# Shaping a nanobody against Pars_1056

The target is Pars_1056, a UPF0282 family protein from the archaeon Pyrobaculum arsenaticum.

Target sequence: MEILPVGEESLGVRSMCLYVETRDVRILFDAGVSLAPRRFGLPPHPRELERARSVRGEIVRLAQQADIITVSHYHRDHFTPWYPSVYMATDGETYKKVYGGKKVLMKSPADLNWSQRRRHYGLAKALQEAGAKAVYADGGEWRIGGTVIRASPPLWHGPAGSKTGRVIAFAVSDGEERLVFVPDVEGPVEPEPVAFLEEVKPTVVVVGGPPTYLGWELERALQRLTEIIDIGPHTLVLAHHLLRDLAWREKIEAVLQRAEKRGVRVATYAGLLGRKDELLEAMRRDLYAAEPAAAQPAEEGIDEGD

Starting nanobody: QVQLVESGGALVQPGGSLRLSCAASGFTFSEYAMRWYRQAPGKEREWVAGISSGGSYTSYEDSVKGRFTISRDDARNTVYLQMNSLKPEDTAVYYCARYTYDSSGSTYDYWGQGTQVTVSS

A model of the two together, with the target as the first chain:
Amino acid sequence: MEILPVGEESLGVRSMCLYVETRDVRILFDAGVSLAPRRFGLPPHPRELERARSVRGEIVRLAQQADIITVSHYHRDHFTPWYPSVYMATDGETYKKVYGGKKVLMKSPADLNWSQRRRHYGLAKALQEAGAKAVYADGGEWRIGGTVIRASPPLWHGPAGSKTGRVIAFAVSDGEERLVFVPDVEGPVEPEPVAFLEEVKPTVVVVGGPPTYLGWELERALQRLTEIIDIGPHTLVLAHHLLRDLAWREKIEAVLQRAEKRGVRVATYAGLLGRKDELLEAMRRDLYAAEPAAAQPAEEGIDEGD
Amino acid sequence: QVQLVESGGALVQPGGSLRLSCAASGFTFSEYAMRWYRQAPGKEREWVAGISSGGSYTSYEDSVKGRFTISRDDARNTVYLQMNSLKPEDTAVYYCARYTYDSSGSTYDYWGQGTQVTVSS
Repeated sequence: MEILPVGEESLGVRSMCLYVETRDVRILFDAGVSLAPRRFGLPPHPRELERARSVRGEIVRLAQQADIITVSHYHRDHFTPWYPSVYMATDGETYKKVYGGKKVLMKSPADLNWSQRRRHYGLAKALQEAGAKAVYADGGEWRIGGTVIRASPPLWHGPAGSKTGRVIAFAVSDGEERLVFVPDVEGPVEPEPVAFLEEVKPTVVVVGGPPTYLGWELERALQRLTEIIDIGPHTLVLAHHLLRDLAWREKIEAVLQRAEKRGVRVATYAGLLGRKDELLEAMRRDLYAAEPAAAQPAEEGIDEGD
Repeated sequence: QVQLVESGGALVQPGGSLRLSCAASGFTFSEYAMRWYRQAPGKEREWVAGISSGGSYTSYEDSVKGRFTISRDDARNTVYLQMNSLKPEDTAVYYCARYTYDSSGSTYDYWGQGTQVTVSS
């Protein structure tokens, strides 16, 4: 199994995009990238915009090689939009380059809020126009040669009842490795993501970590991360929300210590690539302080709460 | 009183190297981002490089990328500019600056006196 990190906050953007290749199938998980329109009262810095364009270029390149593309949920950083966006680094044709002729495993529209339902409708229409073969993946299983792909039932995006809604996770087994991609569970906080991991018994876990910069539910998230470590993967990838905080390592020190005792490697996407973390959103004040910036385009109406 | 004193400016041949230093006093140096600017004769002052407080982020103007390196030593209250592969176009007075962003949203730079760099055969 080949694992290639594509986009994440450790790579300078909002994303969890991951490329996975087995002998039988090439999968691009969540082909999305975005930038926070406001952090510390500041718009994206030119370096963040440049990074988003670079990551978008890689997403397009890898999407063309992929057999399957996933949509775990309907947040901007998890899919490619059908419209031009500066902060998502798209033009009106990008979605055709990403989804054109592809099999798309996507979350069912059940239990979506109004804004997510609109995004689902727009994306579903765009996928049809691009000639993609979209399937609602919730709880499903696919066998491709020696590779098994499995989708979880809907899981909470953070605490139960959160208006951020629900996501699906994906497990991929090639007979030697078992990777689980668990986006935007914010830790997790709820027990159901851990129950899914316990059922799969993964060798590699890629999980959307707690939003330490907001301070929400940290104690429960640390408990859940300890439970994940105790399942015994050889690698735990802590991704996404926690990497919006420069102090994330200090806030999860107990988890890092337990992982060390259990022989579990903890990494970011940058760490998997042998690179230093470049937490550009968390450093936005420093970016502006070190490098003068010209006036930037604004994108109004971007909903970061989704 | 805030003071920034640049040093290390000299006459050097094309392809040569030079290290500029900026000694800071009168403030808690480790709390501030620092920048280097330059001004060639008859031109406006232009940004060259910057370094965040704590040194975790550095940035460079495109024409100096790969040739210049900004660094800081917070124990010595000093910011440096290592300049390699110097070109005649690098001839200028070089200034260090303290970047300030206050709680009112105002931004400004506090400037040093400058040091002359001349690249000539």

The site combines the target's helical residues Arg47, Met283 and Arg285 through Ala290 with the loop residues Phe40, Gly41, Leu42, Glu291 and Pro292. Numbering runs sequentially along each chain, not by an antibody scheme, and CDR1 to CDR3 are the nanobody's variable loops. All structures and binding outcomes here come from computation rather than experiment.

## 1. Positions 98, 100 and 107

Three changes fall in the binder's CDR3: Arg98 to Ala, Thr100 to Val and Thr107 to Tyr. The mutant ranks as poorly as the starting design. Neither can be placed reliably on the target, so there are no contacts to compare, and the start remains the best design so far.

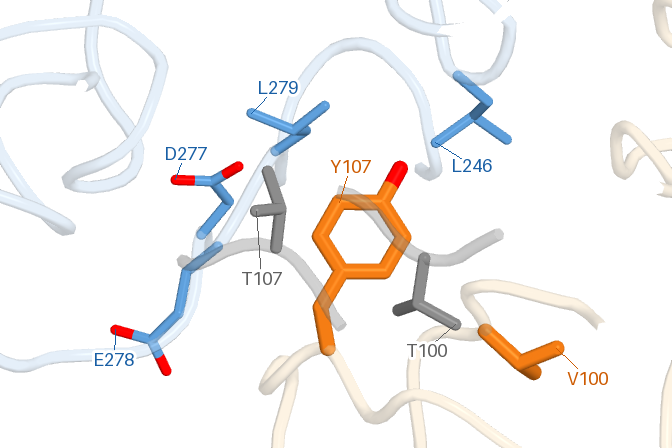
Thr107 to Tyr and Thr100 to Val (old side chains gray, new orange), with target Leu246, Asp277, Glu278 and Leu279 (blue) and the old binder overlaid on the new pose. The close-ups each come from a single predicted structure, whose polar contacts are dashed; a bond that most other predictions lack is treated as absent in the text.

## 2. Positions 98 and 107

With only Arg98 to Ala and Thr107 to Tyr, the binder ranks far better and becomes the best design so far. It now adopts a defined pose, although neither new residue holds a contact with the target. The benefit may be indirect, perhaps through the shape of CDR3.

This mutant differs from the first only in keeping Thr100, so valine there cancels the gain. The contacts do not show why.

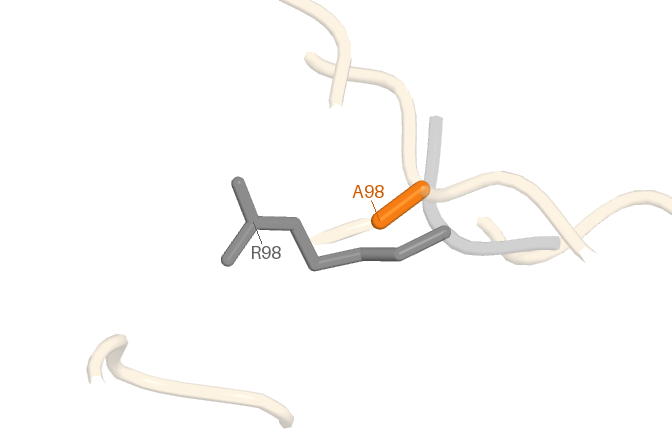
Arg98 to Ala, with no target residue near enough to draw.

## 3. Positions 54 and 100

Gly54 to Arg in CDR2 and Thr100 to Tyr in CDR3 give a mutant that ranks far worse. Neither original residue steadily touches the target, yet the binder's placement becomes uncertain. Glycine permits turns that other residues strain to make, so its loss may distort CDR2, but this mutant alone cannot separate the two changes.

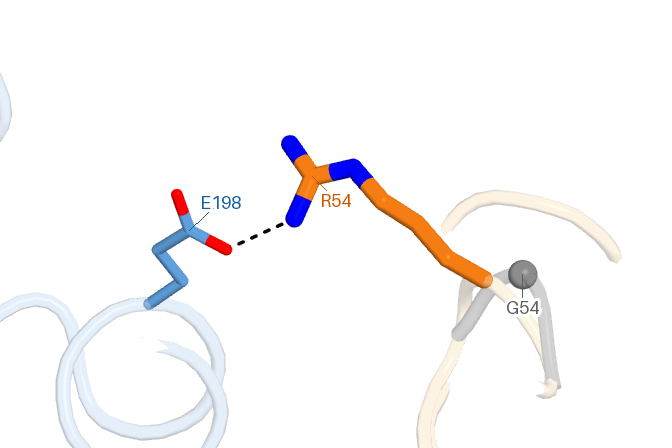
Gly54 to Arg with target Glu198, the old binder overlaid on the new pose.

## 4. Positions 101 and 107

The binder takes Tyr101 to Trp and the reversion Tyr107 to Thr, and ranks much worse. Tyr101 lies against target Leu42, Arg285, Tyr288 and Ala289, bridging loop and helix, whereas the mutant has no dependable pose. The larger indole may not fit that space, though losing Tyr107, part of the earlier gain, could also be responsible.

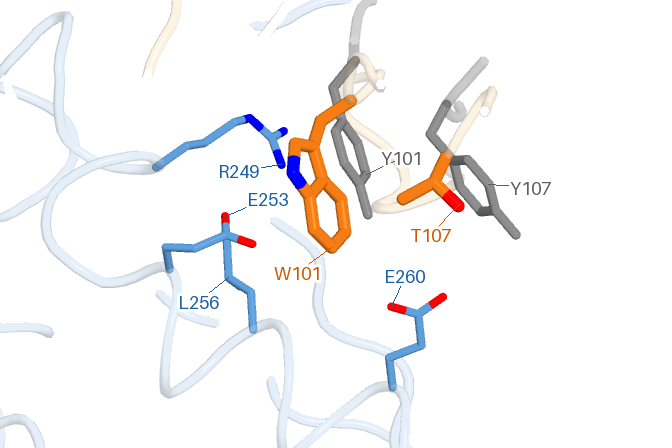
Tyr101 to Trp and Tyr107 to Thr with target Arg249, Glu253, Leu256 and Glu260, the old binder overlaid on the new pose.

## 5. Positions 100 and 103

Thr100 to Arg and Ser103 to Tyr, both in CDR3, leave the ranking about level and are not kept. Position 100 has no lasting contact before or after. Ser103 only grazes target Phe40, Gly41 and Arg285, while the tyrosine rests on Phe40 and Arg285 and hydrogen-bonds to the latter. Added contact need not bring a predicted gain.

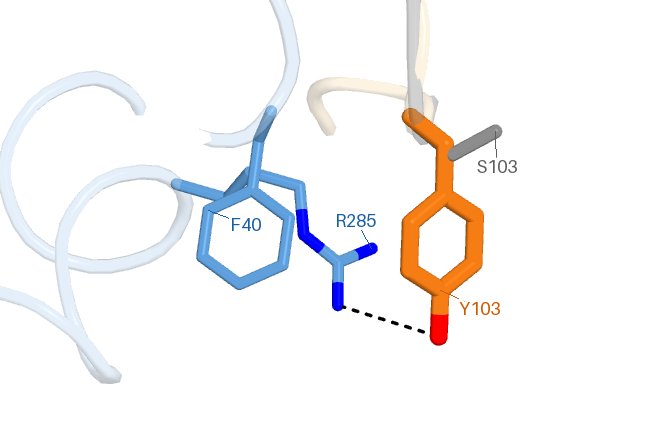
Ser103 to Tyr beside target Phe40 and Arg285.

## 6. Positions 53, 100, 103 and 104

This mutant combines Ser53 to Arg in CDR2 with Thr100 to Tyr, Ser103 to Glu and Ser104 to Glu in CDR3. It ranks better, and all four changes carry forward.

Where Ser53 has no steady partner, Arg53 forms a salt bridge with target Asp286, despite lying near the target's positive Arg285. The glutamates skim the surface around target Phe40 and Gly41 as the serines do, and Tyr100 stays unengaged. The salt bridge is a plausible source of the gain, though it is not tested alone. The tolerance of Tyr100 also points to Arg54 as the trouble in mutant 3.

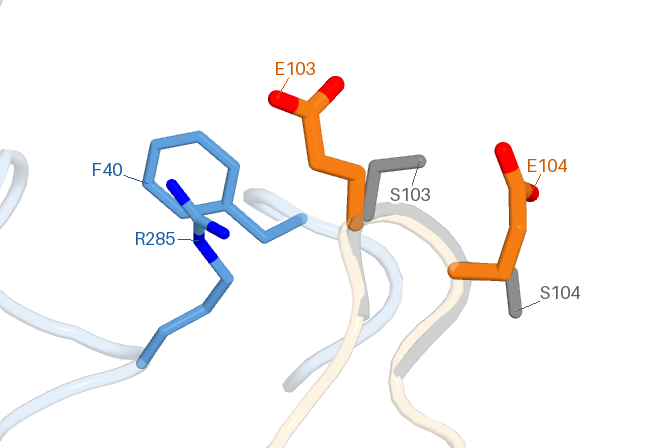
Ser103 to Glu and Ser104 to Glu beside target Phe40 and Arg285.

## 7. Positions 59, 102 and 103

After Ser59 to Arg, Asp102 to Val and Glu103 to Leu, the binder ranks far worse. Ser59 in CDR2 sits against target Glu291 and hydrogen-bonds to it, while the two CDR3 acids brush target Phe40 and Arg285. The mutant finds no convincing pose. Arginine complements Glu291 in charge but may be too long for the space, and stripping two charges from CDR3 may also matter.

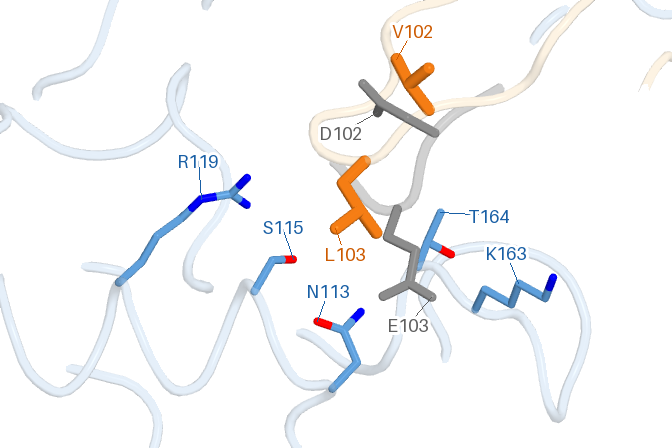
Glu103 to Leu and Asp102 to Val with target Asn113, Ser115, Arg119, Lys163 and Thr164, the old binder overlaid on the new pose.

## 8. Positions 104 and 108

Glu104 to Ser and Tyr108 to Phe in CDR3 make no real difference to the ranking, and the best design so far stands. Either residue at 104 lightly touches target Phe40 and Gly41, and neither ring at 108 engages the target. Both the charge and the ring hydroxyl appear dispensable.

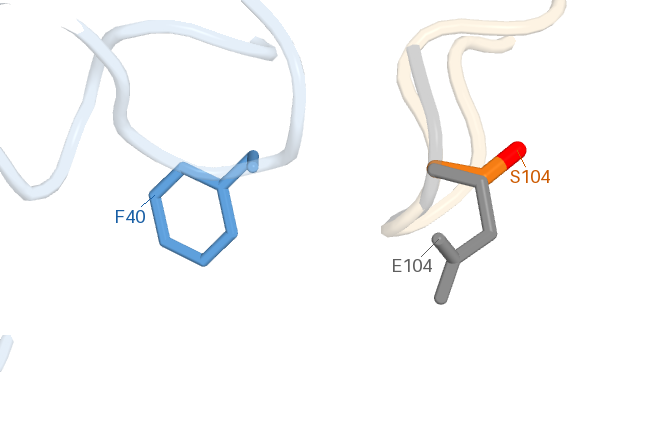
Glu104 to Ser beside target Phe40.

## 9. Positions 50, 101 and 103

A binder bearing Gly50 to Leu, Tyr101 to Leu and Glu103 to Gln ranks far worse. Its placement is no longer reliable. Gly50 in CDR2 just reaches target Ala290, so a leucine could crowd that spot. Leucine at 101 lacks the flat ring that spans the target's loop and helix, and Gln103 removes a charge near target Arg285. Any of these could contribute.

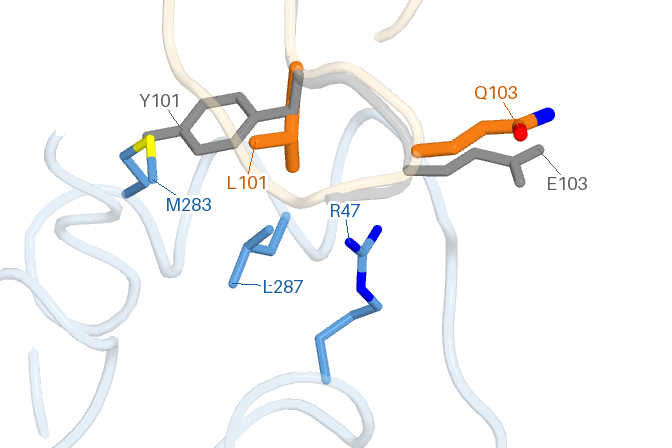
Tyr101 to Leu and Glu103 to Gln with target Arg47, Met283 and Leu287, the old binder overlaid on the new pose.

## 10. Positions 65, 104 and 106

Lys65 to Arg in the framework joins Glu104 to Ser and Ser106 to Thr in CDR3. The mutant ranks slightly better and becomes the best design so far. Positions 65 and 106 have no stable target contact in either form, and 104 keeps its glancing approach to target Phe40 and Gly41. The contacts leave this small gain unexplained.

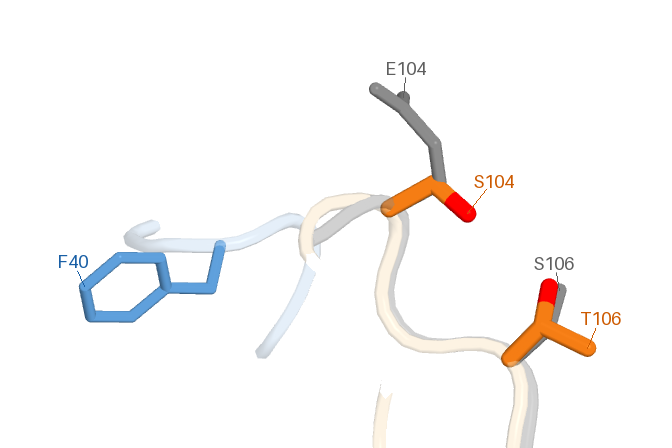
Glu104 to Ser and Ser106 to Thr, with target Phe40.

## 11. Positions 57, 101 and 103

With Tyr57 to Phe in CDR2, plus Tyr101 to Trp and Glu103 to Trp in CDR3, the design ranks far worse. Tyr57 lies on target Arg47, Leu287 and Ala290 and hydrogen-bonds to Glu291. The mutant docks differently: Phe57 meets target Leu218 and Lys251, Trp101 meets Arg249, and Trp103 meets Leu246, Asp277, Glu278 and Met283.

Losing the hydroxyl at 57 and enlarging the CDR3 side chains may undo the original fit. Every mutant replacing Tyr101 has fared much worse, although always with other changes present.

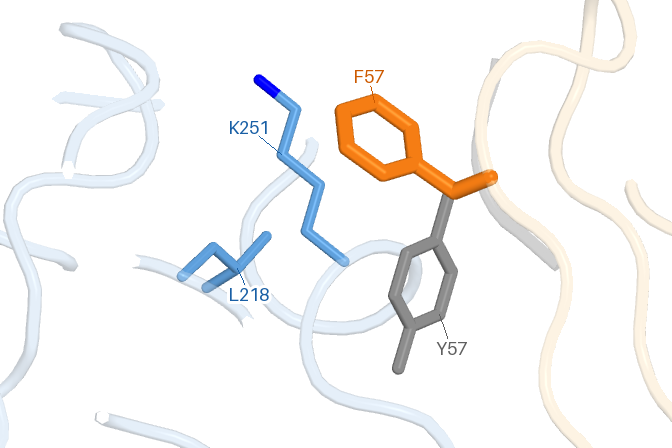
Tyr57 to Phe with target Leu218 and Lys251, the old binder overlaid on the new pose.

## 12. Positions 33 and 65, with asparagine

Ala33 to Asn in CDR1, paired with the framework reversion Arg65 to Lys, ranks much worse. The Ala33 methyl nestles against target Ala289 and Ala290, whereas asparagine retains only Ala289. Position 65 stays out of contact, and lysine serves adequately there in earlier designs. The likelier cause is a larger, polar side chain facing two small nonpolar ones.

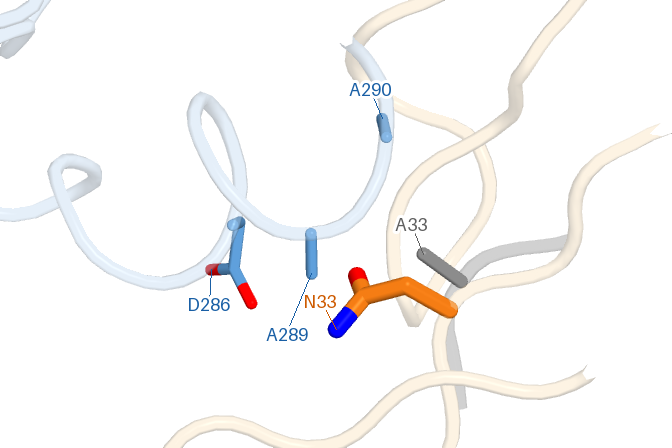
Ala33 to Asn beside target Asp286, Ala289 and Ala290.

## 13. Positions 33 and 65, with threonine

Here the binder's Ala33 to Thr accompanies Arg65 to Lys, and again the mutant ranks far worse. Thr33 keeps both target alanines, but Lys65 now approaches the like charge of target Arg47. Binder Arg53 stops packing against target Asp286, while binder Tyr57 gains contact with Met283 and binder Glu103 a salt bridge with Arg285. Extra bulk at 33 may shift the interface, a reading that also fits asparagine.

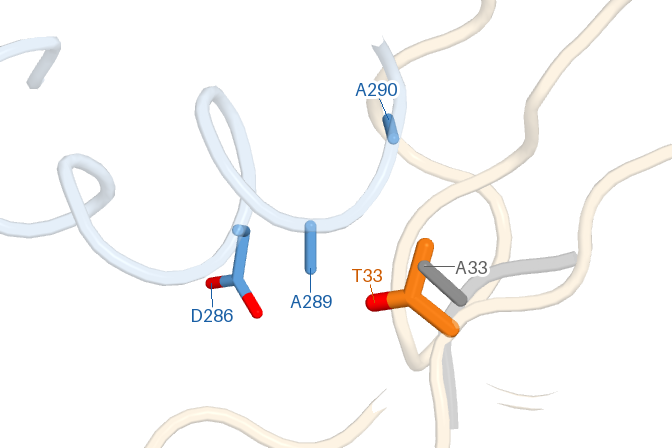
Ala33 to Thr beside target Asp286, Ala289 and Ala290.

## 14. Positions 33, 56, 61, 99 and 106

The binder receives Ala33 to Gly, Ser56 to Thr, Glu61 to Ala, Tyr99 to Trp and Thr106 to Lys. It ranks slightly better, and all five are kept.

Gly33 only grazes target Ala289, against which Trp99 packs as the tyrosine does. Position 56 still brushes target Met283, positions 61 and 106 remain unengaged, and binder Ser52 gains contact with target Asp286. A smaller residue at 33 may let its neighbours settle closer, but no single change can claim the gain.

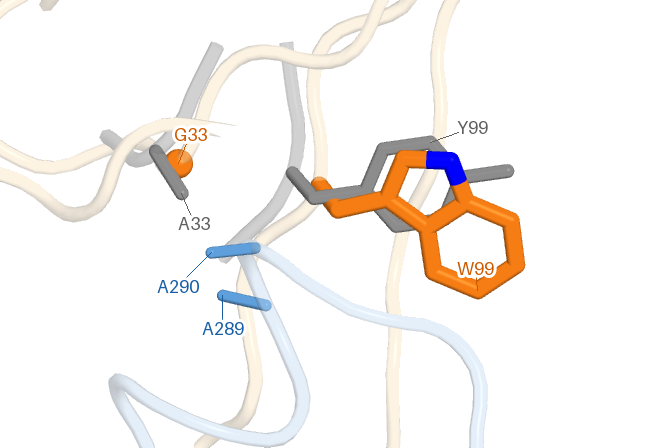
Ala33 to Gly and Tyr99 to Trp beside target Ala289 and Ala290.

## 15. Positions 56 and 99

Two binder reversions, Thr56 to Ser and Trp99 to Tyr, rank about the same and are not adopted. The light touch of 56 on target Met283 persists, as does the packing of 99 on Ala289. The preceding gain therefore probably owes little to these two positions.

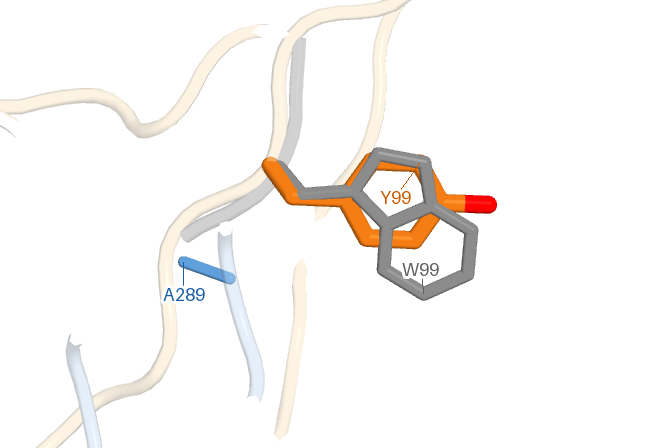
Trp99 to Tyr beside target Ala289.

## 16. Positions 58 and 99

Thr58 to Lys in CDR2, with Trp99 to Tyr in CDR3, leaves the ranking essentially unchanged, and neither is retained. Position 58 has no steady partner either way, and Tyr99 still covers target Ala289. Binder Ser59 loses its packing against target Glu291 at no evident cost.

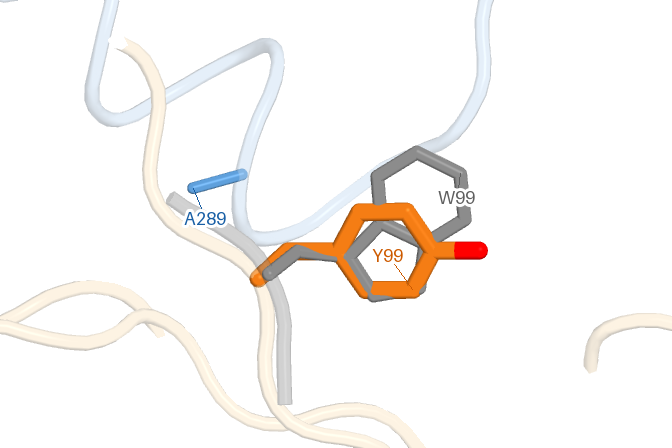
Trp99 to Tyr, drawn with target Ala289.

## What the predictions favor

The best design overall is mutant 14, which ranks far better than the start and has a confidently predicted interface.

Final sequence: QVQLVESGGALVQPGGSLRLSCAASGFTFSEYGMRWYRQAPGKEREWVAGISRGGTYTSYADSVRGRFTISRDDARNTVYLQMNSLKPEDTAVYYCAAWYYDESGKYYDYWGQGTQVTVSS

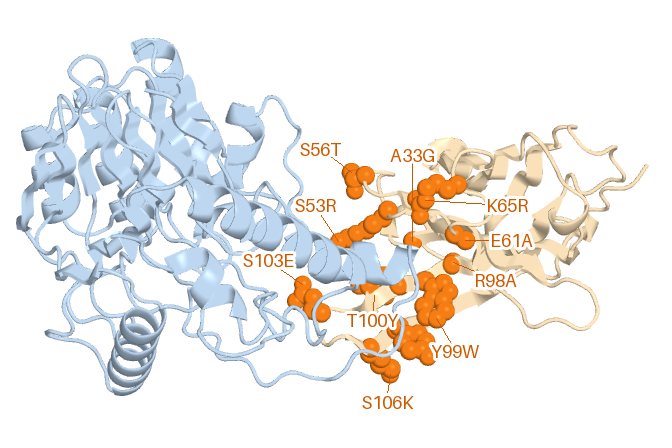
The final complex, with the target pale blue, the binder pale orange and side chains that differ from the start as orange spheres.

Much of the modelled interface rests on residues present from the start. Binder Arg35 hydrogen-bonds to the backbone of target Tyr288 and Ala289, and binder Trp47 to that of Ala290, with both lying against Pro292. Binder Gly105 pairs backbone to backbone with target Phe40. These three are never varied, so their importance is inferred from structure alone.

The predictions favor tyrosine at binder position 101, spanning target Leu42 and the helix, and tyrosine at 57, hydrogen-bonding to target Arg47 and Glu291. They also favor a small hydroxyl side chain at 59 beside Glu291 and arginine at 53 opposite Asp286. Against target Ala289, position 33 does best as glycine or alanine, while 99 accepts tyrosine or tryptophan. Ala98 and Tyr107 help as a pair without steadily touching the target.

The changes to avoid are bulk at 33, valine at 100 and replacement of Tyr101, and more tentatively large residues at 50, 54 or 59 and loss of the Tyr57 hydroxyl. Most of these lessons come from combined changes. Extra contact at 103 or extra charge at 104 shows no clear benefit to predicted binding.